# Side-chain replacements in a nanobody directed at a DUF2622 protein

The target is a DUF2622 domain-containing protein from Pseudomonadota, and the sequence used here may represent one domain of it.

Target sequence: MASFTVRIVLKDGDWDDYEKLYARMEMKGFSKEIEGSSGQVYELPDAEYIFDGAATREDVFEKAKAAAGGVGPKYSILVTESKGRTWCGLEKA

Starting nanobody (VHH) sequence: QLQLVESGGGLVQAGGSMRLSCAASGSISGYIMGWHRQAPGKQRELVAAIFLGVTEYDDSVKGRFTISRDNTKNTVYLQMNSLKVEDTAVYYCARRAPGSSEYDYWGQGTQVTVSS

Backbone model:
Amino acid sequence: MASFTVRIVLKDGDWDDYEKLYARMEMKGFSKEIEGSSGQVYELPDAEYIFDGAATREDVFEKAKAAAGGVGPKYSILVTESKGRTWCGLEKA
Amino acid sequence: QLQLVESGGGLVQAGGSMRLSCAASGSISGYIMGWHRQAPGKQRELVAAIFLGVTEYDDSVKGRFTISRDNTKNTVYLQMNSLKVEDTAVYYCARRAPGSSEYDYWGQGTQVTVSS
């Protein structure tokens, strides 16, 4: 079981494009939410998602690419395998 | 708890059309809804899914099947056109929460049989 953080930036993307990205990412198993130790769920920063599962970094990249590629704008994707996350200032979901 | 009930299946000739419905006993707003199918001796496979107005389809049904939903009626539909014998299967409606990799509620299934 591995955990990944994925950042996707849409070049010249508007809010509607990012809403489409979100829906497509969720349908491929990514989440824009993260659960804290207290059980409280927060929204990740804009353009960031997580994926948890038995997958390689390359598998996660291909899923993210498929999601982003269906939105329209050109995009960039960064996939990082995460051993943990620390945050502050995130909005409660 | 939540119940999903499929209807609309039956026998249809190849090239024909059929519309499946999935009635939910509670709200499906905000959830990913999917249609899956299982042919005899095969694994259940995702056919189509819908979330926030965005649809995804298995390659084998693109251009032929259309998933839609009516949140006010808590109902999901699958319009199947240009049916092939290979589409013969039990079709299941399922619900998945955002952020989850698993569908948590399943219907009982409806049989679709496509004859040549």

The starting site is a helical stretch of the target, where the nonpolar surfaces of Y22, A23 and M27 lie among the charges of R24 and E26. The binder covers it with F51, L52, V54 and E56 from its second complementarity-determining region (CDR2) and I32 from CDR1, while R96 and G99 of CDR3 supply hydrogen bonds. Residues are numbered sequentially along each chain, not by an antibody scheme.

All structures and binding effects described here are computed predictions rather than measurements. Each trial modifies the best design so far, called the reference, and is compared with it.

## 1. A49Y and G99S

The binder is modified through A49Y in CDR2 and G99S in CDR3, and its predicted affinity falls. In the reference, A49 grazes target M27 and the G99 backbone hydrogen-bonds to target E26. The variant cannot be placed reliably on the target. Tyrosine may crowd the interface, or the loop may miss the flexibility of glycine. Neither replacement is kept.

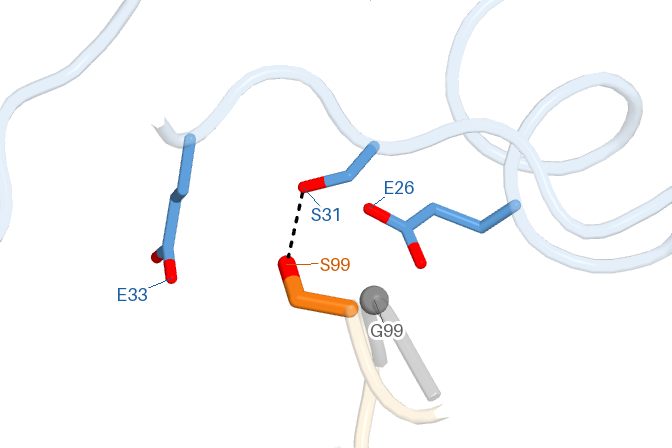
G99S near target E26, S31 and E33, with the old residue in gray, the new side chain in orange and target residues in blue. Here and below, any dashes link polar atoms that lie close in one sampled model; the description keeps to bonds found in a majority of the models.

## 2. E56D

E56D in CDR2 yields a binder predicted to grip the target more firmly than the reference. The glutamate only rests against target M27, whereas aspartate keeps that contact and forms salt bridges with target R24 and K28. The backbone of binder T55 also gains a hydrogen bond to R24. Since the charge is unchanged, the shorter side chain probably positions it better. This variant becomes the reference.

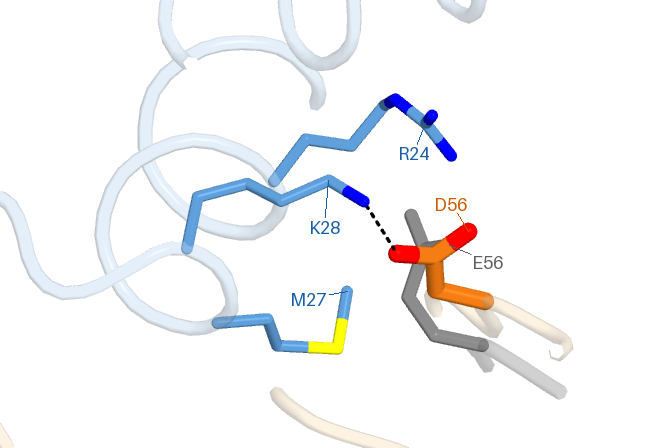
E56D with target R24, M27 and K28.

## 3. F51H and D56R

This trial examines F51H and D56R in CDR2, and the prediction is greatly reduced binding. No dependable pose emerges. In the reference, binder F51 lies across target Y22, A23, E26 and M27, a surface that the more polar histidine may suit poorly. Arginine at 56 would also bring positive charge toward target R24 and K28. Either could be responsible, and both are dropped.

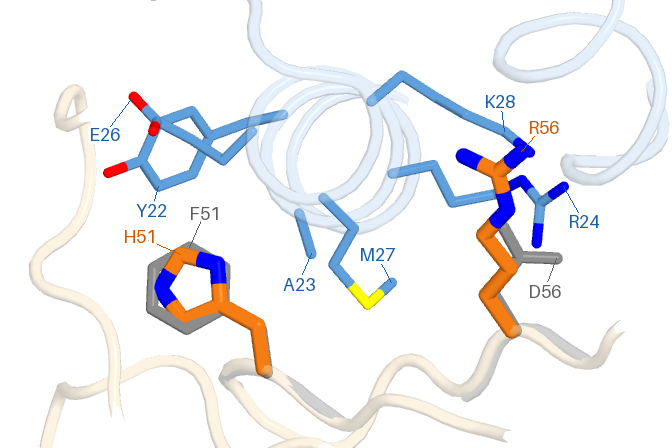
F51H and D56R laid onto the earlier design's pose, with target Y22, A23, R24, E26, M27 and K28.

## 4. I50V and R96D

With I50V in CDR2 and R96D in CDR3, computed affinity falls sharply. Binder I50 only brushes target M27, while R96 hydrogen-bonds to the backbone of target E26 and M27. The variant's placement is uncertain, but aspartate cannot donate such bonds and may be repelled by E26. Its effect is not separated from that of I50V, and the reference stands.

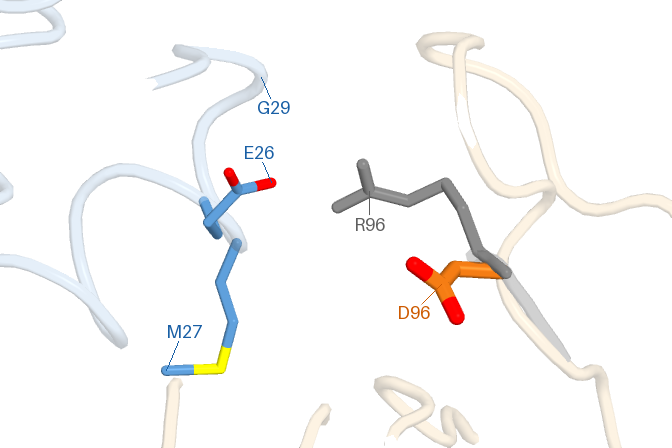
R96D laid onto the earlier design's pose, beside target E26, M27 and G29.

## 5. A49H and F51L

A49H and F51L in CDR2 give a binder expected to hold the target less firmly than the reference. H49 contacts target M27 as alanine does, but L51 reaches only A23 and E26, giving up Y22 and M27. Binder D56 loses its contacts with target R24 and M27, and T55 loses its bond to R24. The aromatic ring may help seat the whole loop, although H49 could also disturb it. The pair is discarded.

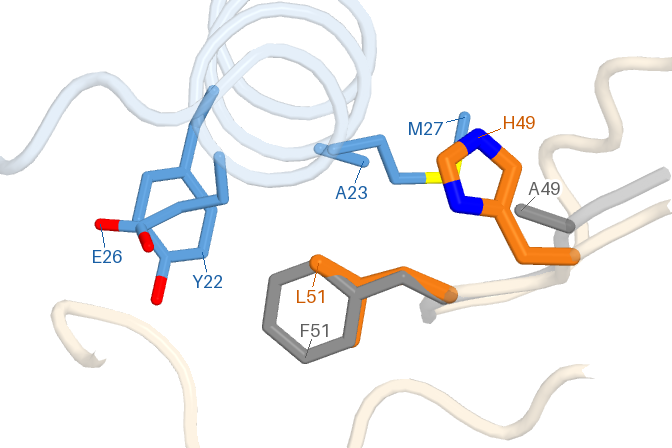
F51L and A49H with target Y22, A23, E26 and M27.

## 6. I32L

For I32L in CDR1, the prediction is reduced binding. The side chain shifts its contact from target E26 to M27. Binder R96 gains a salt bridge with E26, while the T55 backbone loses its hydrogen bond to target R24. Leucine and isoleucine are the same size, so the different branching is the likely cause. I32 stays in the reference.

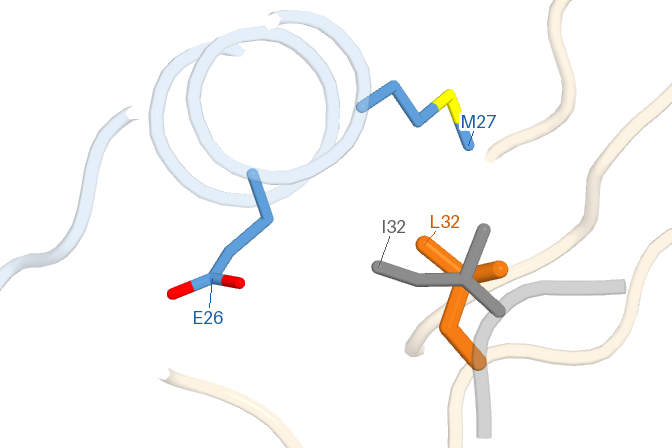
I32L beside target E26 and M27.

## 7. I50V and P98I

The binder receives I50V in CDR2 and P98I in CDR3, and its modelled affinity falls. Position 50 remains at the fringe of target M27, and I98 settles against target E26, which proline only skims. Binder R96 gains contact with M27, but T55 and D56 both lose their bonds to target R24. The added packing apparently fails to offset those polar losses, and neither replacement is retained.

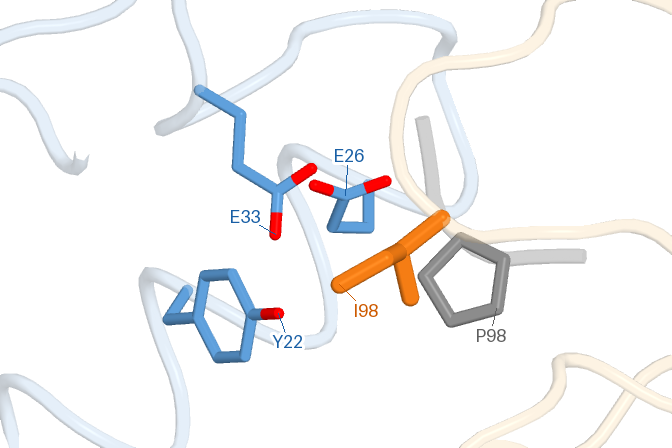
P98I with target Y22, E26 and E33.

## 8. I32V and G99R

I32V in CDR1 and G99R in CDR3 yield a binder predicted to grip more firmly than the reference. V32 touches both E26 and M27 of the target. In place of glycine's backbone bond to E26, R99 extends along target S31, E33 and V41 and forms salt bridges with E33 and E35, reaching an acidic patch on the strands.

Binder R96 now meets target G29, and binder S101 meets target F51 and the D52 backbone. CDR2 gives up some contact with target A23 and R24. The wider interface plausibly explains the gain, though this trial alone cannot divide the credit. Both replacements enter the reference.

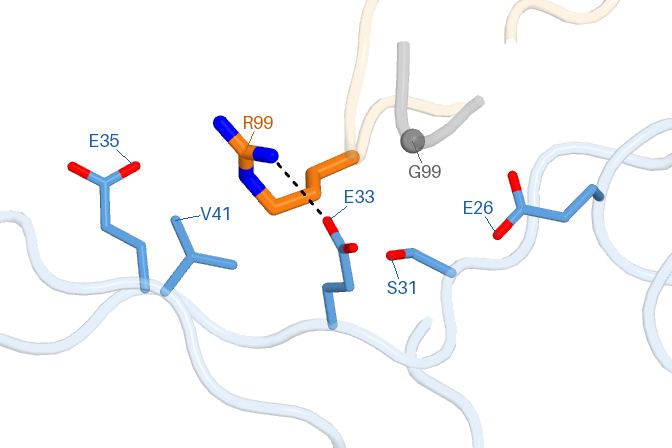
G99R with target E26, S31, E33, E35 and V41.

## 9. R99N

This trial tests R99N, and binding is predicted to be much weaker. Asparagine hydrogen-bonds to target S31, E33 and the K32 backbone, and its own backbone bonds to E26. However, the salt bridges to E33 and E35 and the V41 contact disappear, as does some packing by binder V32, R96 and S101. Neutral hydrogen bonds seem a poor substitute for arginine's charge and reach, and R99 stays.

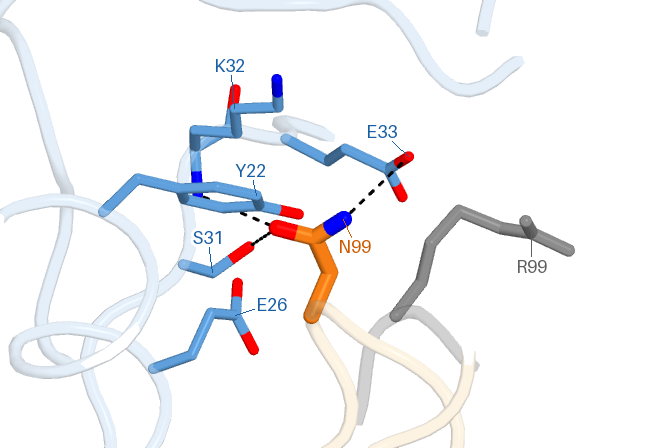
R99N, with the old binder laid onto the new pose, near target Y22, E26, S31, K32 and E33.

## 10. L52I and R96Y

The binder is altered through L52I in CDR2 and R96Y in CDR3, and its predicted affinity drops steeply. In the reference, L52 leans on target Y22, while R96 engages both the backbone and the charge of E26 and lies against G29. The variant has no trustworthy pose. A rigid ring may fit badly at the end of the target helix, or isoleucine may disturb the Y22 contact. Both are rejected.

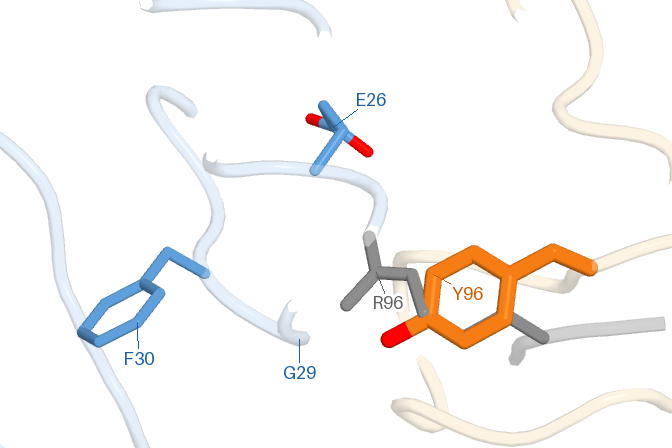
R96Y near target E26, G29 and F30.

## 11. R99S

R99S produces a binder expected to hold the target far less firmly than the reference. Its position on the target is unresolved, but serine is short and uncharged, so it presumably cannot reproduce the salt bridges to target E33 and E35 or reach V41. The reference keeps R99.

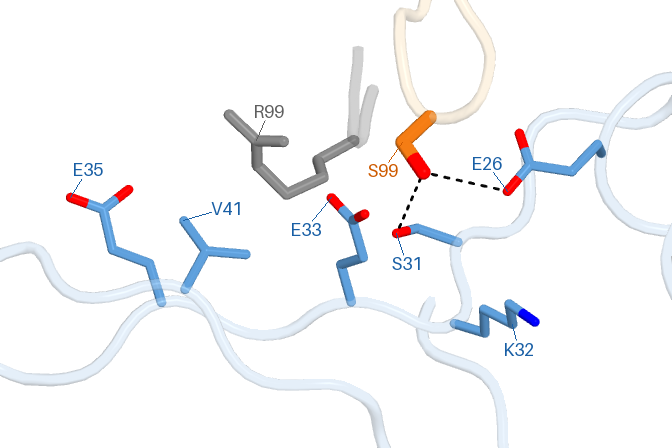
R99S with target E26, S31, K32, E33, E35 and V41.

## 12. D56T

For D56T in CDR2, the prediction is a large loss of binding. In this reference, D56 lies against target M27 and pairs with K28. The variant gives no reliable structure to inspect, but threonine removes the negative charge and adds a branch near the backbone, either of which could unsettle the loop. D56 is retained.

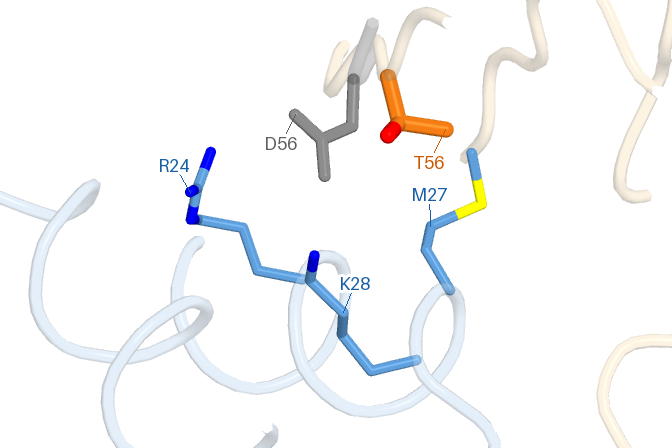
D56T with target R24, M27 and K28.

## 13. R96K and S101I

CDR3 is modified through R96K and S101I, and computed affinity holds about steady. Lysine preserves the salt bridge with target E26 but not the backbone bond or the G29 contact. I101 rests on target G29 and F51, without serine's hydrogen bond to the D52 backbone, and binder R99 slips off target V41. New nonpolar contact may balance these losses. The reference is unchanged.

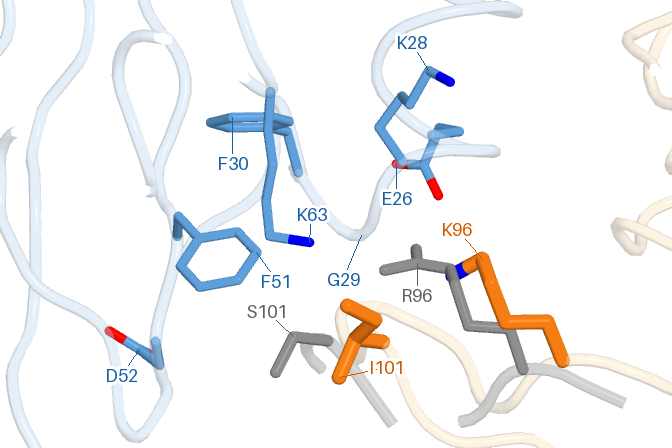
S101I and R96K with nearby target residues, including E26, G29, F51 and D52.

## 14. R96N

R96N yields a binder predicted to grip less firmly than the reference. Asparagine makes no lasting contact with the target, so arginine's interactions with E26 and G29 are lost. Binder S101 also loses its bond to target D52, although L52 gains contact with target A23. The side chain is probably too short to span the gap, and it is not adopted.

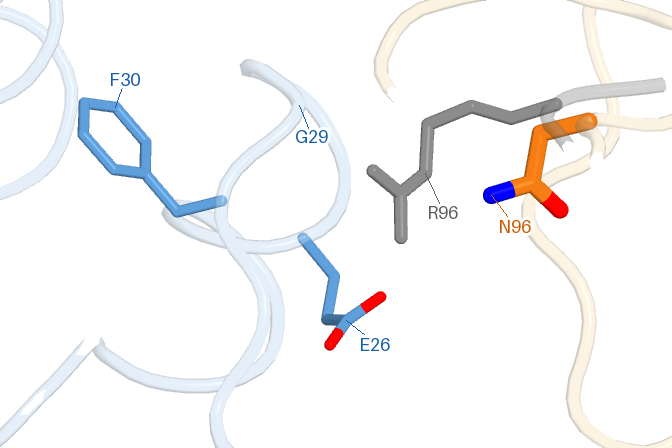
R96N near target E26, G29 and F30.

## 15. R99S and Y103N

This trial combines R99S and Y103N in CDR3, and the prediction is greatly reduced binding. S99 hydrogen-bonds to target S31 and, through its backbone, to E26. It touches E33, but the salt bridges are gone, and binder V32 and R96 lose packing as well. Position 103 has no stable target contact in either form. Given trial 11, R99S could account for the loss by itself. Neither is kept.

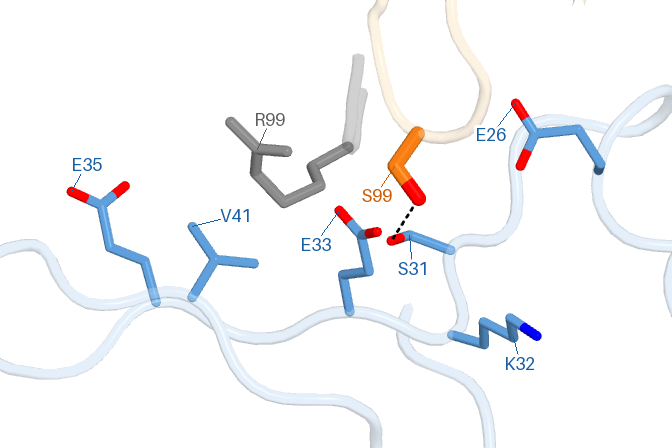
R99S among target E26, S31, K32, E33, E35 and V41.

## 16. V54Y and R96Q

With V54Y in CDR2 and R96Q in CDR3, modelled affinity rises. Valine contacts target K20, A23 and M27, whereas tyrosine covers E19, K20 and A23 and hydrogen-bonds to E19. Q96 gives up the E26 salt bridge and the G29 contact but keeps the bond to the E26 backbone, probably because it is longer than asparagine. Binder S101 trades its bond to target D52 for contact with G29. Neither replacement is isolated, and both pass into the reference.

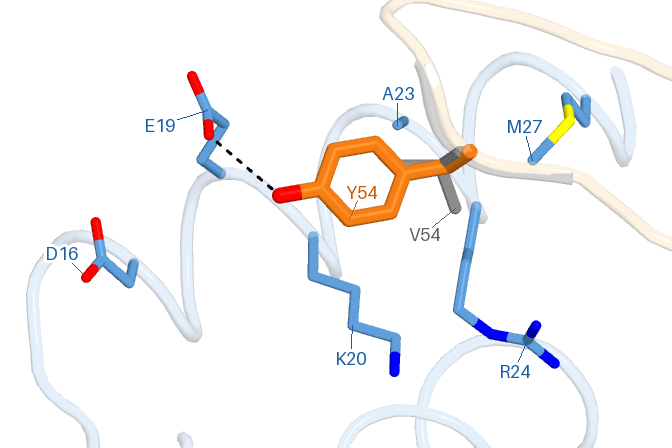
V54Y with target D16, E19, K20, A23, R24 and M27.

## 17. Y54Q

Y54Q gives a binder expected to grip about as firmly as the reference. Glutamine leaves target E19 and lies along K20, A23 and R24, and the binder's T55 backbone regains its hydrogen bond to R24. The ring and its bond to E19 therefore appear replaceable by other contacts on the same helix. With no clear gain, Y54 stays.

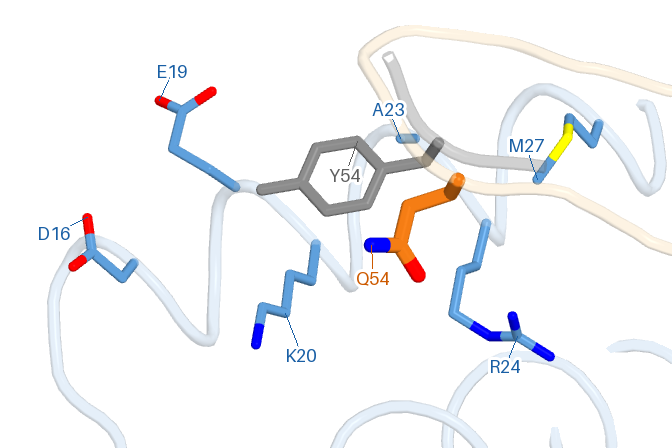
Y54Q with target D16, E19, K20, A23, R24 and M27.

## 18. I50L

For I50L in CDR2, the prediction is essentially unchanged binding. Both side chains make only glancing contact with target M27, and no other contact shifts, as is reasonable for a conservative replacement at the margin of the interface. The reference keeps I50.

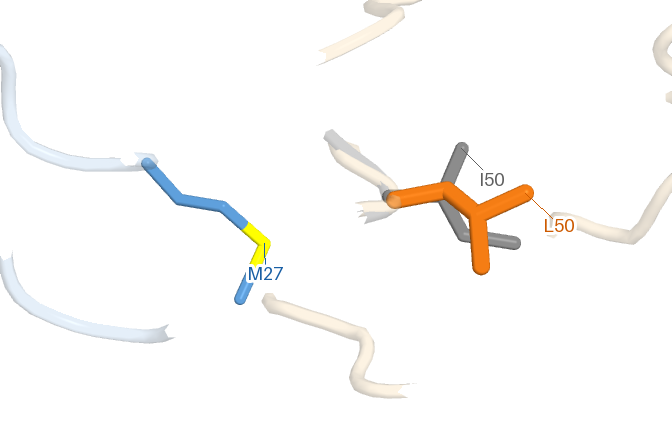
I50L near target M27.

## 19. I50M and D56V

CDR2 is modified through I50M and D56V, and predicted affinity falls. M50 stays as peripheral as isoleucine. V56 still rests on target M27 but cannot form aspartate's salt bridges with R24 and K28. The lost charge is the likelier cause, in line with trial 12, although an effect of I50M is not excluded. Neither is carried forward.

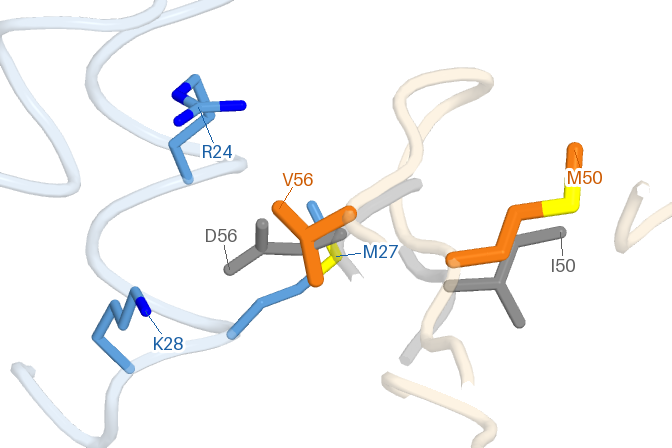
D56V and I50M with target R24, M27 and K28.

## The best design

The best design is that of trial 16, which carries I32V, V54Y, E56D, R96Q and G99R. It is predicted to bind far better than the starting nanobody, and its interface is modelled with confidence.

Final sequence: QLQLVESGGGLVQAGGSMRLSCAASGSISGYVMGWHRQAPGKQRELVAAIFLGYTDYDDSVKGRFTISRDNTKNTVYLQMNSLKVEDTAVYYCARQAPRSSEYDYWGQGTQVTVSS

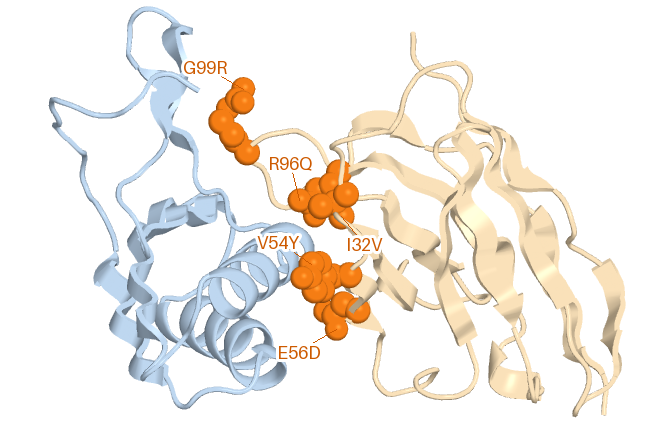
The whole final complex, with the target in pale blue, the binder in pale orange and the side chains that differ from the start as orange spheres.

## What the target wants from a binder

The predictions favor a nonpolar center flanked by matched charges. Binder F51 covers target Y22, A23, E26 and M27, supported by V32, A49 and L52. Phenylalanine at 51 and a small residue at 49 are the safer choices, although their alternatives appear only in pairs. Position 32 seems to prefer a β-branched side chain to leucine.

The charges have the clearest support from single replacements. Binder position 56 favors aspartate, facing target R24 and K28, and designs with glutamate, threonine, valine or arginine there all fare worse. Position 99 favors arginine, which reaches target E33 and E35. Exchanging it for a short neutral residue carries a large predicted cost, even when new hydrogen bonds form.

Binder position 96 appears to need a long, flexible hydrogen-bond donor that reaches target E26. Arginine, lysine and glutamine all occur in designs that hold up, unlike asparagine or, in paired replacements, aspartate and tyrosine. There is more latitude at 54, where tyrosine and glutamine perform alike, and at 50, where leucine matches isoleucine. Above all, the predictions argue against giving up the charge of D56 or R99, even for a side chain that still touches the target.